The target is the STAS domain of a protein from Marinagarivorans. The site on it combines a stretch of beta strand with neighboring helices and loops, and the binder was a 120-residue nanobody.

Target sequence: MSQSVELELPENLTVAHVQALHEQLETLVDDKKNDSIIAHAKDVRRVDTAGLQLLLVAKEAAKERQISWVWDEPSDVLVGGARLLGMHTKLDIQ

Starting nanobody: QVQLQESGGGLVQAGGSLRLSCAASGRTDSIILMAWFRQTPGKEREFVAAIELRDGSELYADSVKGRLTISRGNAKNTVSLQMNVLKPDDTAVYYCAALVFYGGRYYLYWGQGTQVTVSS

This is the structural model for those sequences.
Amino acid sequence: MSQSVELELPENLTVAHVQALHEQLETLVDDKKNDSIIAHAKDVRRVDTAGLQLLLVAKEAAKERQISWVWDEPSDVLVGGARLLGMHTKLDIQ
Amino acid sequence: QVQLQESGGGLVQAGGSLRLSCAASGRTDSIILMAWFRQTPGKEREFVAAIELRDGSELYADSVKGRLTISRGNAKNTVSLQMNVLKPDDTAVYYCAALVFYGGRYYLYWGQGTQVTVSS
């Protein structure tokens, strides 16, 4: 049985908040029933480079497991931040 | 076209503070983010912080969080960088940048830079 799972990204994607998100992402990418992740990113307002790197690692882990990753309404700070840091291509974020 | 003018750089002793400012002019309606980068001789330009002008959303490099704070300035299309507890390693040319979305494309504009020197 395959399923699409929804991930609600928090307002803060900073080093202080990364541990809980990391654990959530591991659970999602290790669940063999998941074949897609929908990342709801409209509420992201505070980001640091650790937060962006976590998202990249998770997206790459999903790709290795043939789990599709879909961005939903990514905030301007997330999209623009990824572009400023040269991560936008690897994150496939627009 | 967007033009950027930095100000506020200078010489300061370690532990001191400076406030940098950057004002954008020209076609500013399409600016998505304004940002600060810095560069020391022999190194590549390093991201410091960015802010989205419309809602104040912020992005920081891990290395500067807690000491350097980006904020929107009092004037339209102005941002500032409050720099506290400065260290000799913060010595660099600080550049303002503007990320613009126009015609379906992103463009990055740079200021001329302002020197910050932190003496021990």
């Amino acid at each position: 049985m395959s399923q699409s799972v929804e991930l609600e990204l928090p307002e803060n994607l900073t080093v202080a908040h990364v541990q809980a998100l990391h654990e959530q992402l591991e659970t999602l990418v290790d669940d063999k029933k998941n074949d897609s992740i929908i990342a709801h990113a409209k509420d992201v307002r505070r980001v640091d480079t650790a937060g962006l790197q976590l998202l990249l690692v998770a997206k790459e882990a999903a790709k290795e497991r043939q789990i599709s990753w879909v961005w939903d309404e990514p905030s301007d700070v997330l999209v623009g931040g990824a572009r400023l840091l040269g991560m936008h291509t690897k994150l496939d974020i627009q | 076209q967007v033009q950027l003018q930095e100000s506020g750089g200078g010489l300061v002793q370690a532990g001191g503070s400076l406030r940098l400012s950057c004002a954008a002019s020209g076609r500013t309606d399409s600016i998505i983010l304004m940002a600060w980068f810095r560069q020391t001789p022999g190194k590549e330009r390093e991201f410091v912080a960015a802010i989205e002008l419309r809602d104040g959303s912020e992005l920081y490099a891990d290395s500067v969080k807690g000491r350097l704070t980006i904020s929107r300035g009092n004037a339209k299309n102005t941002v500032s960088l409050q720099m506290n507890v400065l260290k000799p390693d913060d010595t660099a040319v600080y550049y303002c940048a503007a990320l613009v979305f126009y015609g379906g494309r992103y463009y990055l504009y740079w200021g001329q830079g302002t020197q910050v020197t932190v003496s021990s």

Numbering runs sequentially along each chain rather than following an antibody scheme. All structures and binding outcomes here were computed, not measured.

The first design made the replacement L33R in CDR1, where the leucine rested against the target's helical residues Val77, Gly80 and Leu84. Predicted affinity decreased sharply, and no reliable binding arrangement emerged. A long, charged side chain was probably a poor match for this nonpolar patch.

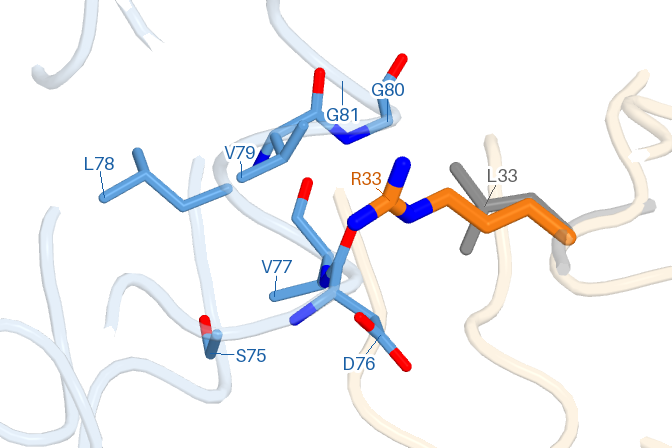
L33R overlaid on the earlier pose near target Val77, Gly80 and Gly81, with the old side chain gray, the new one orange and target residues blue. Only one of the repeated predictions is pictured each time, with dashes for its possible hydrogen bonds; the description keeps to bonds found in a majority of the models.

Next came S57A and L59F, both in CDR2. Ser57 lay against the target's Arg45 and Val77, and Leu59 against its Val47, Asp48 and Gly81. The pair was computed to be strongly unfavorable. The complex could not be modelled with confidence, leaving no contacts to explain why.

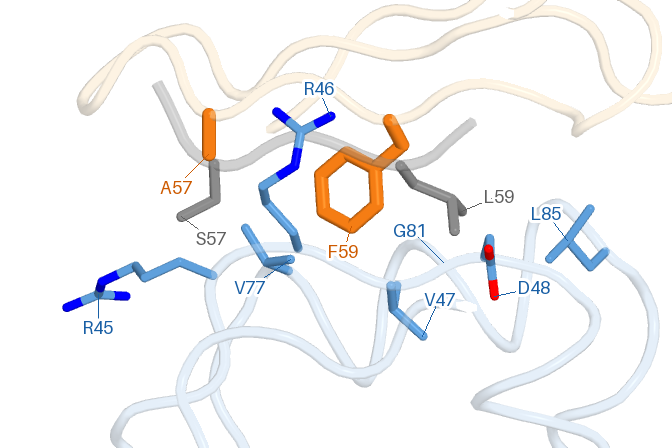
S57A and L59F with target Arg45, Val47, Asp48, Val77 and Gly81.

The third design combined D55N with Y102R. Asp55 touched the target's Arg45 and made a backbone hydrogen bond to it, while Tyr102 in CDR3 had no lasting contact. Computed binding hardly moved, so the starting sequence remained the working design. Asn55 only grazed Arg45 and Arg102 found no partner, but the binder's Glu52 gained a hydrogen bond to the backbone of target Val77, perhaps offsetting the loss.

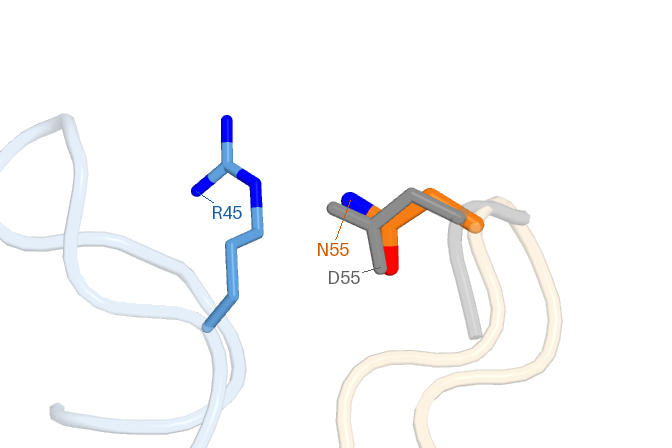
D55N beside target Arg45.

E52F replaced a CDR2 glutamate that pressed against the target's Asp76 despite their like charges. This design was predicted to bind far more weakly and had no dependable pose. Any relief from repulsion may have been outweighed by putting a bulky ring beside a carboxylate.

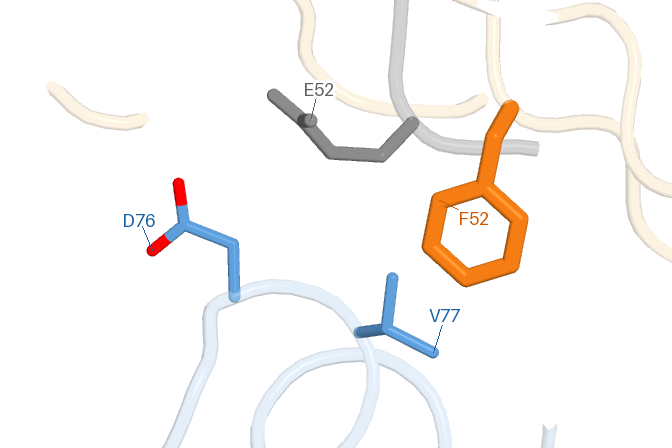
E52F near target Asp76 and Val77.

I32N and L59G changed a CDR1 isoleucine that brushed the target's Asp76 and the leucine lying on its Val47, Asp48 and Gly81. Computed binding fell steeply, and the nanobody's placement became uncertain. Glycine would leave a gap where the leucine had been, though Asn32 could also have contributed.

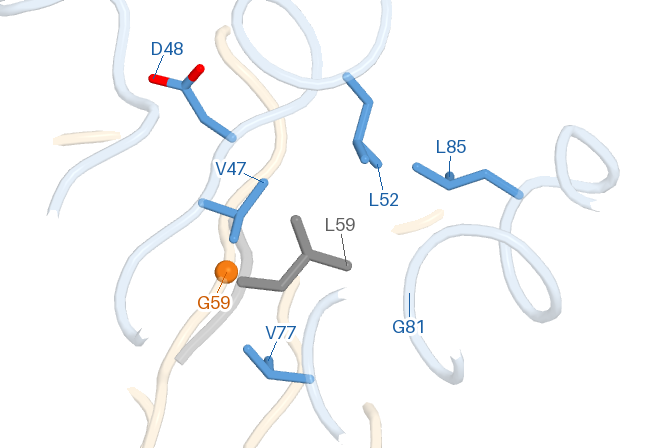
L59G overlaid on the earlier pose near target Val47, Asp48 and Gly81.

The sixth design paired A50V with E52K. Ala50 had slight contact with the target's Leu84, and Glu52 sat beside its Asp76. The combination was computed to be highly unfavorable, with no convincing pose. Lysine offered the complementary charge, but its length or the added bulk of valine may have crowded the interface.

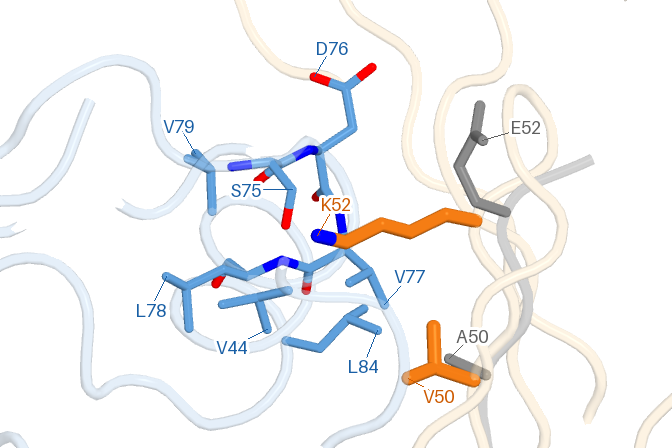
A50V and E52K overlaid on the earlier pose near target Asp76, Val77 and Leu84.

L59E put an acid in place of the leucine contacting the target's Val47, Asp48 and Gly81. Predicted affinity decreased greatly, and the model did not settle on a binding mode. The carboxylate would likely have been partly buried and close to the negative Asp48.

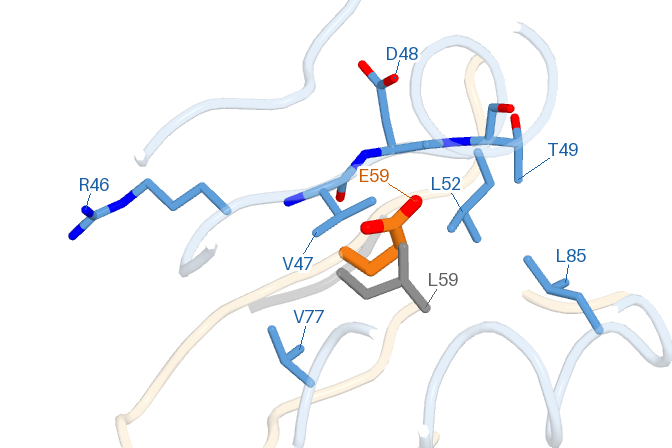
L59E overlaid on the earlier pose near target Val47, Asp48 and Leu52.

E58W and L108R arrived together. Glu58 in CDR2 formed backbone-to-backbone hydrogen bonds with the target's Arg45 and Val47, and Leu108 in CDR3 just reached its Leu84. Computed binding went up substantially, and this became the working design. Trp58 kept the backbone bonds and laid its ring against target Thr14 and Arg46. Arg108 leaned on Leu84 and hydrogen-bonded to the backbone of target Arg83. The binder lost Asp55's backbone bond to Arg45 and Leu59's contact with Asp48, but the added contacts, from either replacement or both, apparently counted for more.

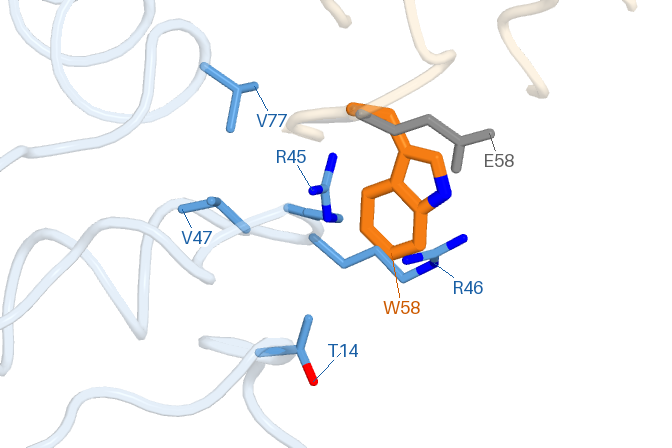
E58W with target Thr14, Arg45, Arg46 and Val47.

On that background, A35M and Y106I altered an alanine that skimmed the target's Leu84 and a CDR3 tyrosine resting on its Arg83. The design was predicted to bind much more weakly, and its pose was unreliable. Methionine may not have fitted, or isoleucine may have been a poor substitute for a flat ring against arginine.

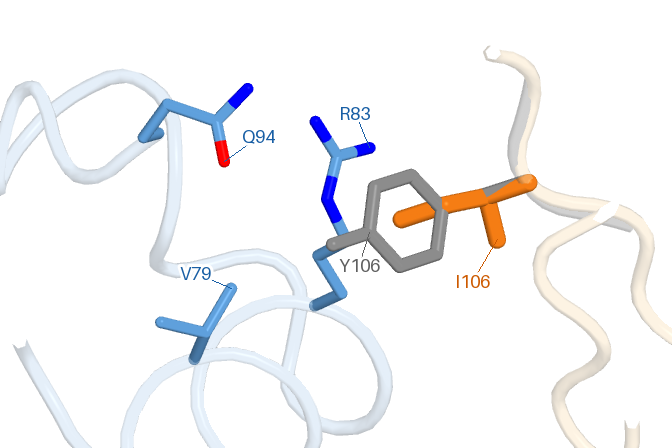
Y106I overlaid on the earlier pose near target Val79, Arg83 and Gln94.

The tenth design carried E52Y and L59M. Glu52 was still near the target's Asp76, while Leu59 now touched its Val47, Gly81 and Leu85. Predicted affinity dropped a long way. Yet Tyr52 hydrogen-bonded to Asp76, and Met59 kept the leucine's contacts while adding target Leu52. The cost may have come elsewhere: the binder's Ile32 left Asp76, Leu33 left Val77, and Arg108 lost its bond to Arg83.

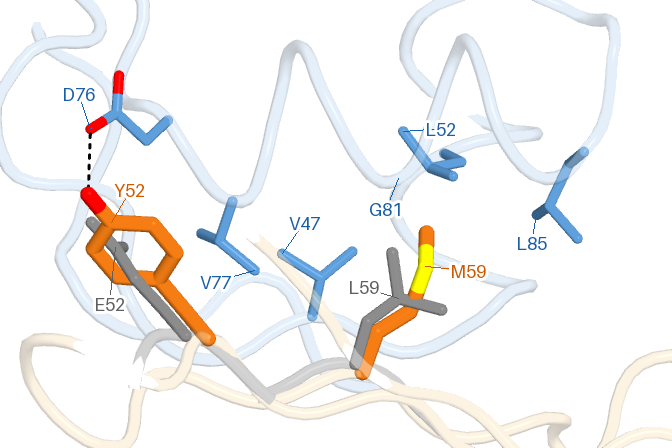
E52Y and L59M with target Val47, Leu52, Asp76, Gly81 and Leu85.

I32P changed the isoleucine that, in the working design, lay against the target's Asp76. Computed binding went down. Proline held no steady contact, and the binder again lost the links from Leu33 to Val77 and from Arg108 to Arg83. Although contacts formed elsewhere, proline's constrained backbone may have shifted CDR1 off the helix.

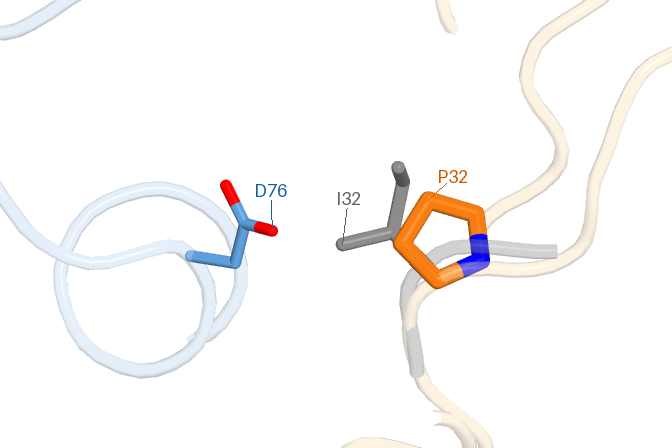
I32P beside target Asp76.

L33D was then combined with D55N. Leu33 covered the target's Val77, Gly80 and Leu84, and Asp55 by now formed a salt bridge with its Arg45. The pair was computed to be very unfavorable and yielded no trustworthy complex. Since D55N had been tolerated in an earlier combination, the charge at position 33 was the likelier cause.

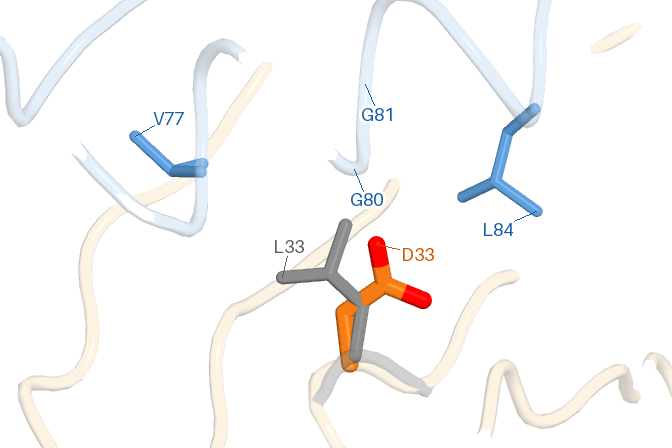
L33D overlaid on the earlier pose near target Val77, Gly80 and Leu84.

S57G and R108L removed the serine side chain lying on the target's Arg45 and Val77, along with the arginine engaging its Arg83 and Leu84. Predicted affinity was essentially unchanged, and the working design stayed as it was. Gly57 and Leu108 made only glancing contacts, while the binder's Glu52 settled against Asp76. Arg108 thus seemed dispensable, unless glycine had compensated for its loss.

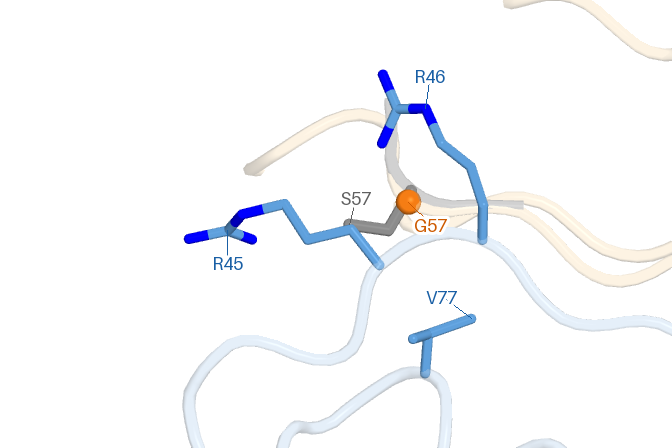
S57G near target Arg45, Arg46 and Val77.

The fourteenth design made S57A alone, at the same spot against the target's Arg45 and Val77. It was predicted to bind more tightly and became the working design. Alanine kept both contacts, so the gain may have come from shedding a hydroxyl in a snug, partly nonpolar space.

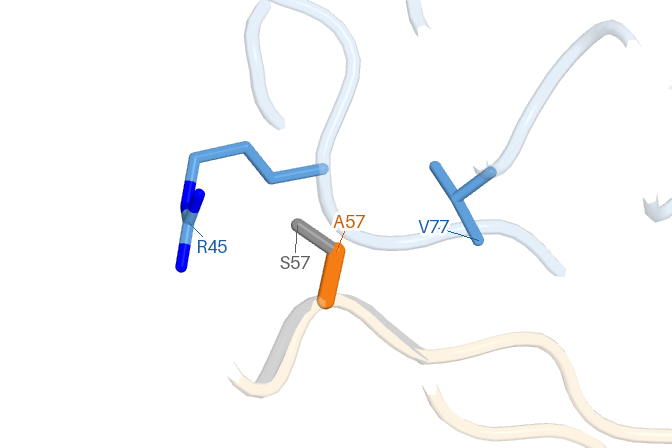
S57A with target Arg45 and Val77.

W58E restored the original glutamate in place of the ring lying on the target's Thr14 and Arg46. Computed binding went down heavily. The backbone bonds to Arg45 and Val47 survived, but the ring's contacts vanished and the binder's Leu59 lost target Leu85. New bonds from Glu52 to the target backbone did not compensate. This reversal pointed to tryptophan as the main source of the eighth design's gain.

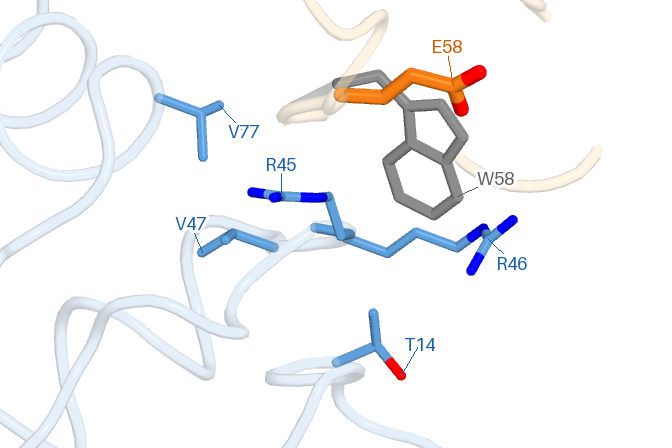
W58E with target Thr14, Arg45, Arg46 and Val47.

L99S shortened a CDR3 leucine that sat over the target's Gly80. Predicted affinity decreased drastically, with no well-defined pose. Glycine leaves the helix surface exposed, and a small polar serine probably could not cover it.

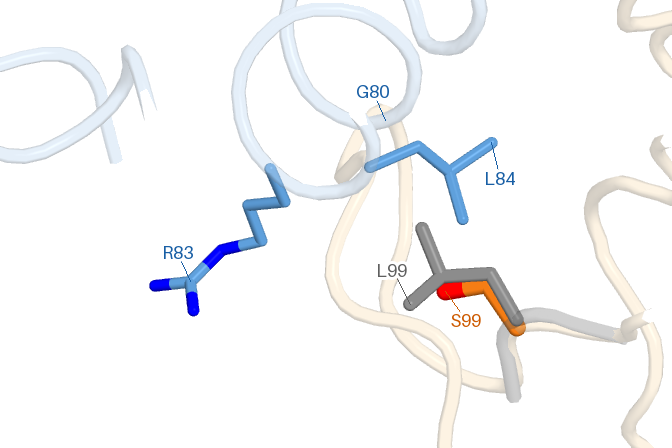
L99S overlaid on the earlier pose near target Gly80, Arg83 and Leu84.

L33F and Y106R replaced the leucine on the target's Val77, Gly80 and Leu84 and the tyrosine on its Arg83. This design was predicted to bind far more weakly and could not be placed with confidence. Phenylalanine may have been too large, Arg106 may have repelled Arg83, or both.

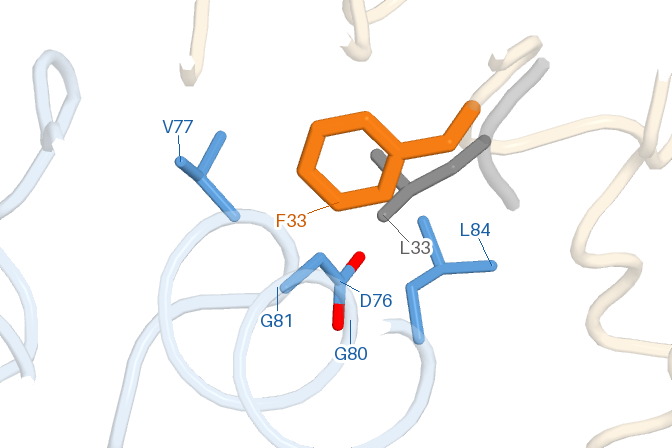
L33F near target Val77, Gly80 and Leu84.

A57T enlarged the alanine tucked against the target's Arg45 and Val77. The replacement was computed to be strongly unfavorable. Threonine touched the same residues, but the binder's Leu33 lost Val77 and Leu59 lost Leu85, suggesting that the branched side chain wedged the surfaces apart.

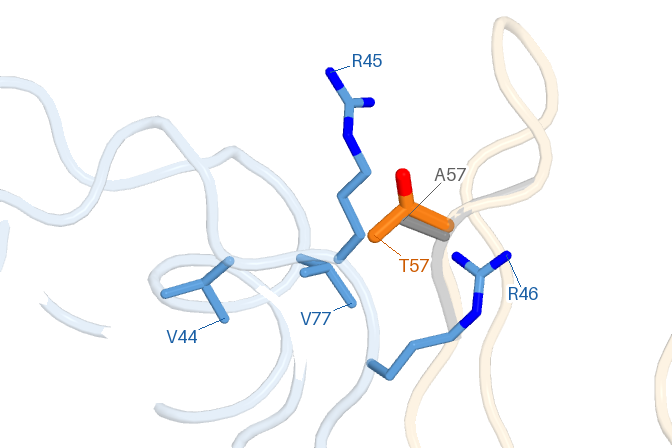
A57T with target Arg45, Arg46 and Val77.

E52D and L59F changed the glutamate near the target's Asp76 and the leucine on its Val47, Leu52, Gly81 and Leu85. Predicted affinity increased, and both replacements entered the working design. Asp52 remained near Asp76, while Phe59 kept the leucine's contacts and added Asp48. The binder's Phe47 and Leu99 reached target Leu84, although its Asp62 lost a hydrogen bond to Thr49. Fuller nonpolar packing was a plausible reason, but neither replacement was tried alone. S57A and L59F had fared badly together in the second design, so their effect apparently depended on the surrounding sequence.

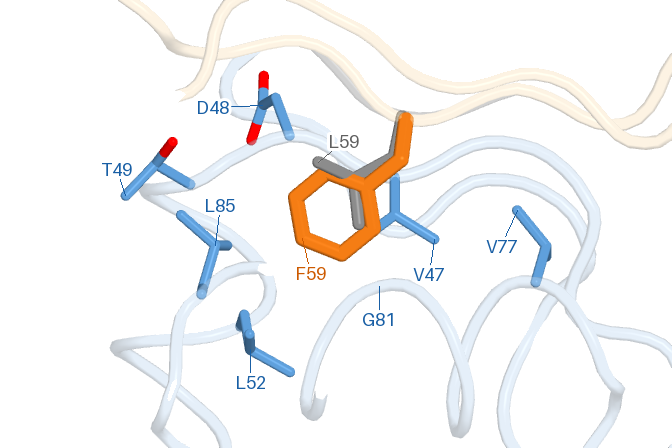
L59F with target Val47, Asp48, Leu52, Gly81 and Leu85.

That design was the best overall. With E52D, S57A, E58W, L59F and L108R, it had a confidently modelled interface and was predicted to bind far more tightly than the start.

Final nanobody: QVQLQESGGGLVQAGGSLRLSCAASGRTDSIILMAWFRQTPGKEREFVAAIDLRDGAWFYADSVKGRLTISRGNAKNTVSLQMNVLKPDDTAVYYCAALVFYGGRYYRYWGQGTQVTVSS

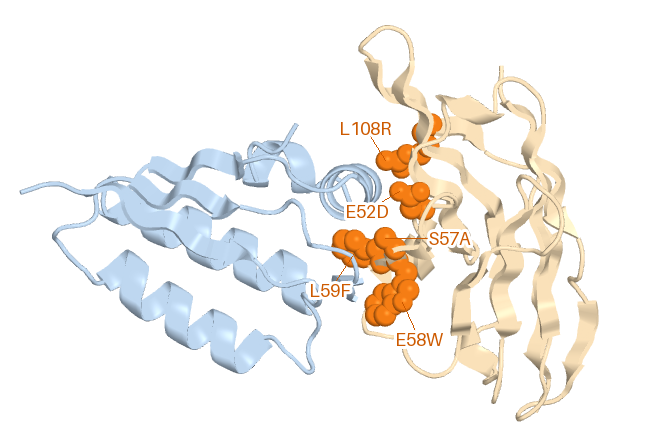
The final complex, with the target pale blue, the binder pale orange and side chains that differ from the start as orange spheres.

For this target, the predictions favor a binder that pairs with the strand and covers the adjacent helices with nonpolar side chains. Along the strand, the backbones of binder residues 58 and 60 supplied hydrogen bonds, Trp58 covered target Thr14 and Arg46, and the binder's Lys65, never varied, formed a salt bridge with Asp48. Over the helices, the favored residues were leucine at binder positions 33 and 99 and leucine or, in the right context, phenylalanine at 59. Position 57 did best with alanine. Ile32, Tyr106 and an acid at 52 seem worth keeping, while Arg108 appeared optional.

The predictions argue against charges at binder positions 33 and 59, serine at 99, threonine at 57, proline at 32 and aromatic rings at 52, even where a ring adds a hydrogen bond.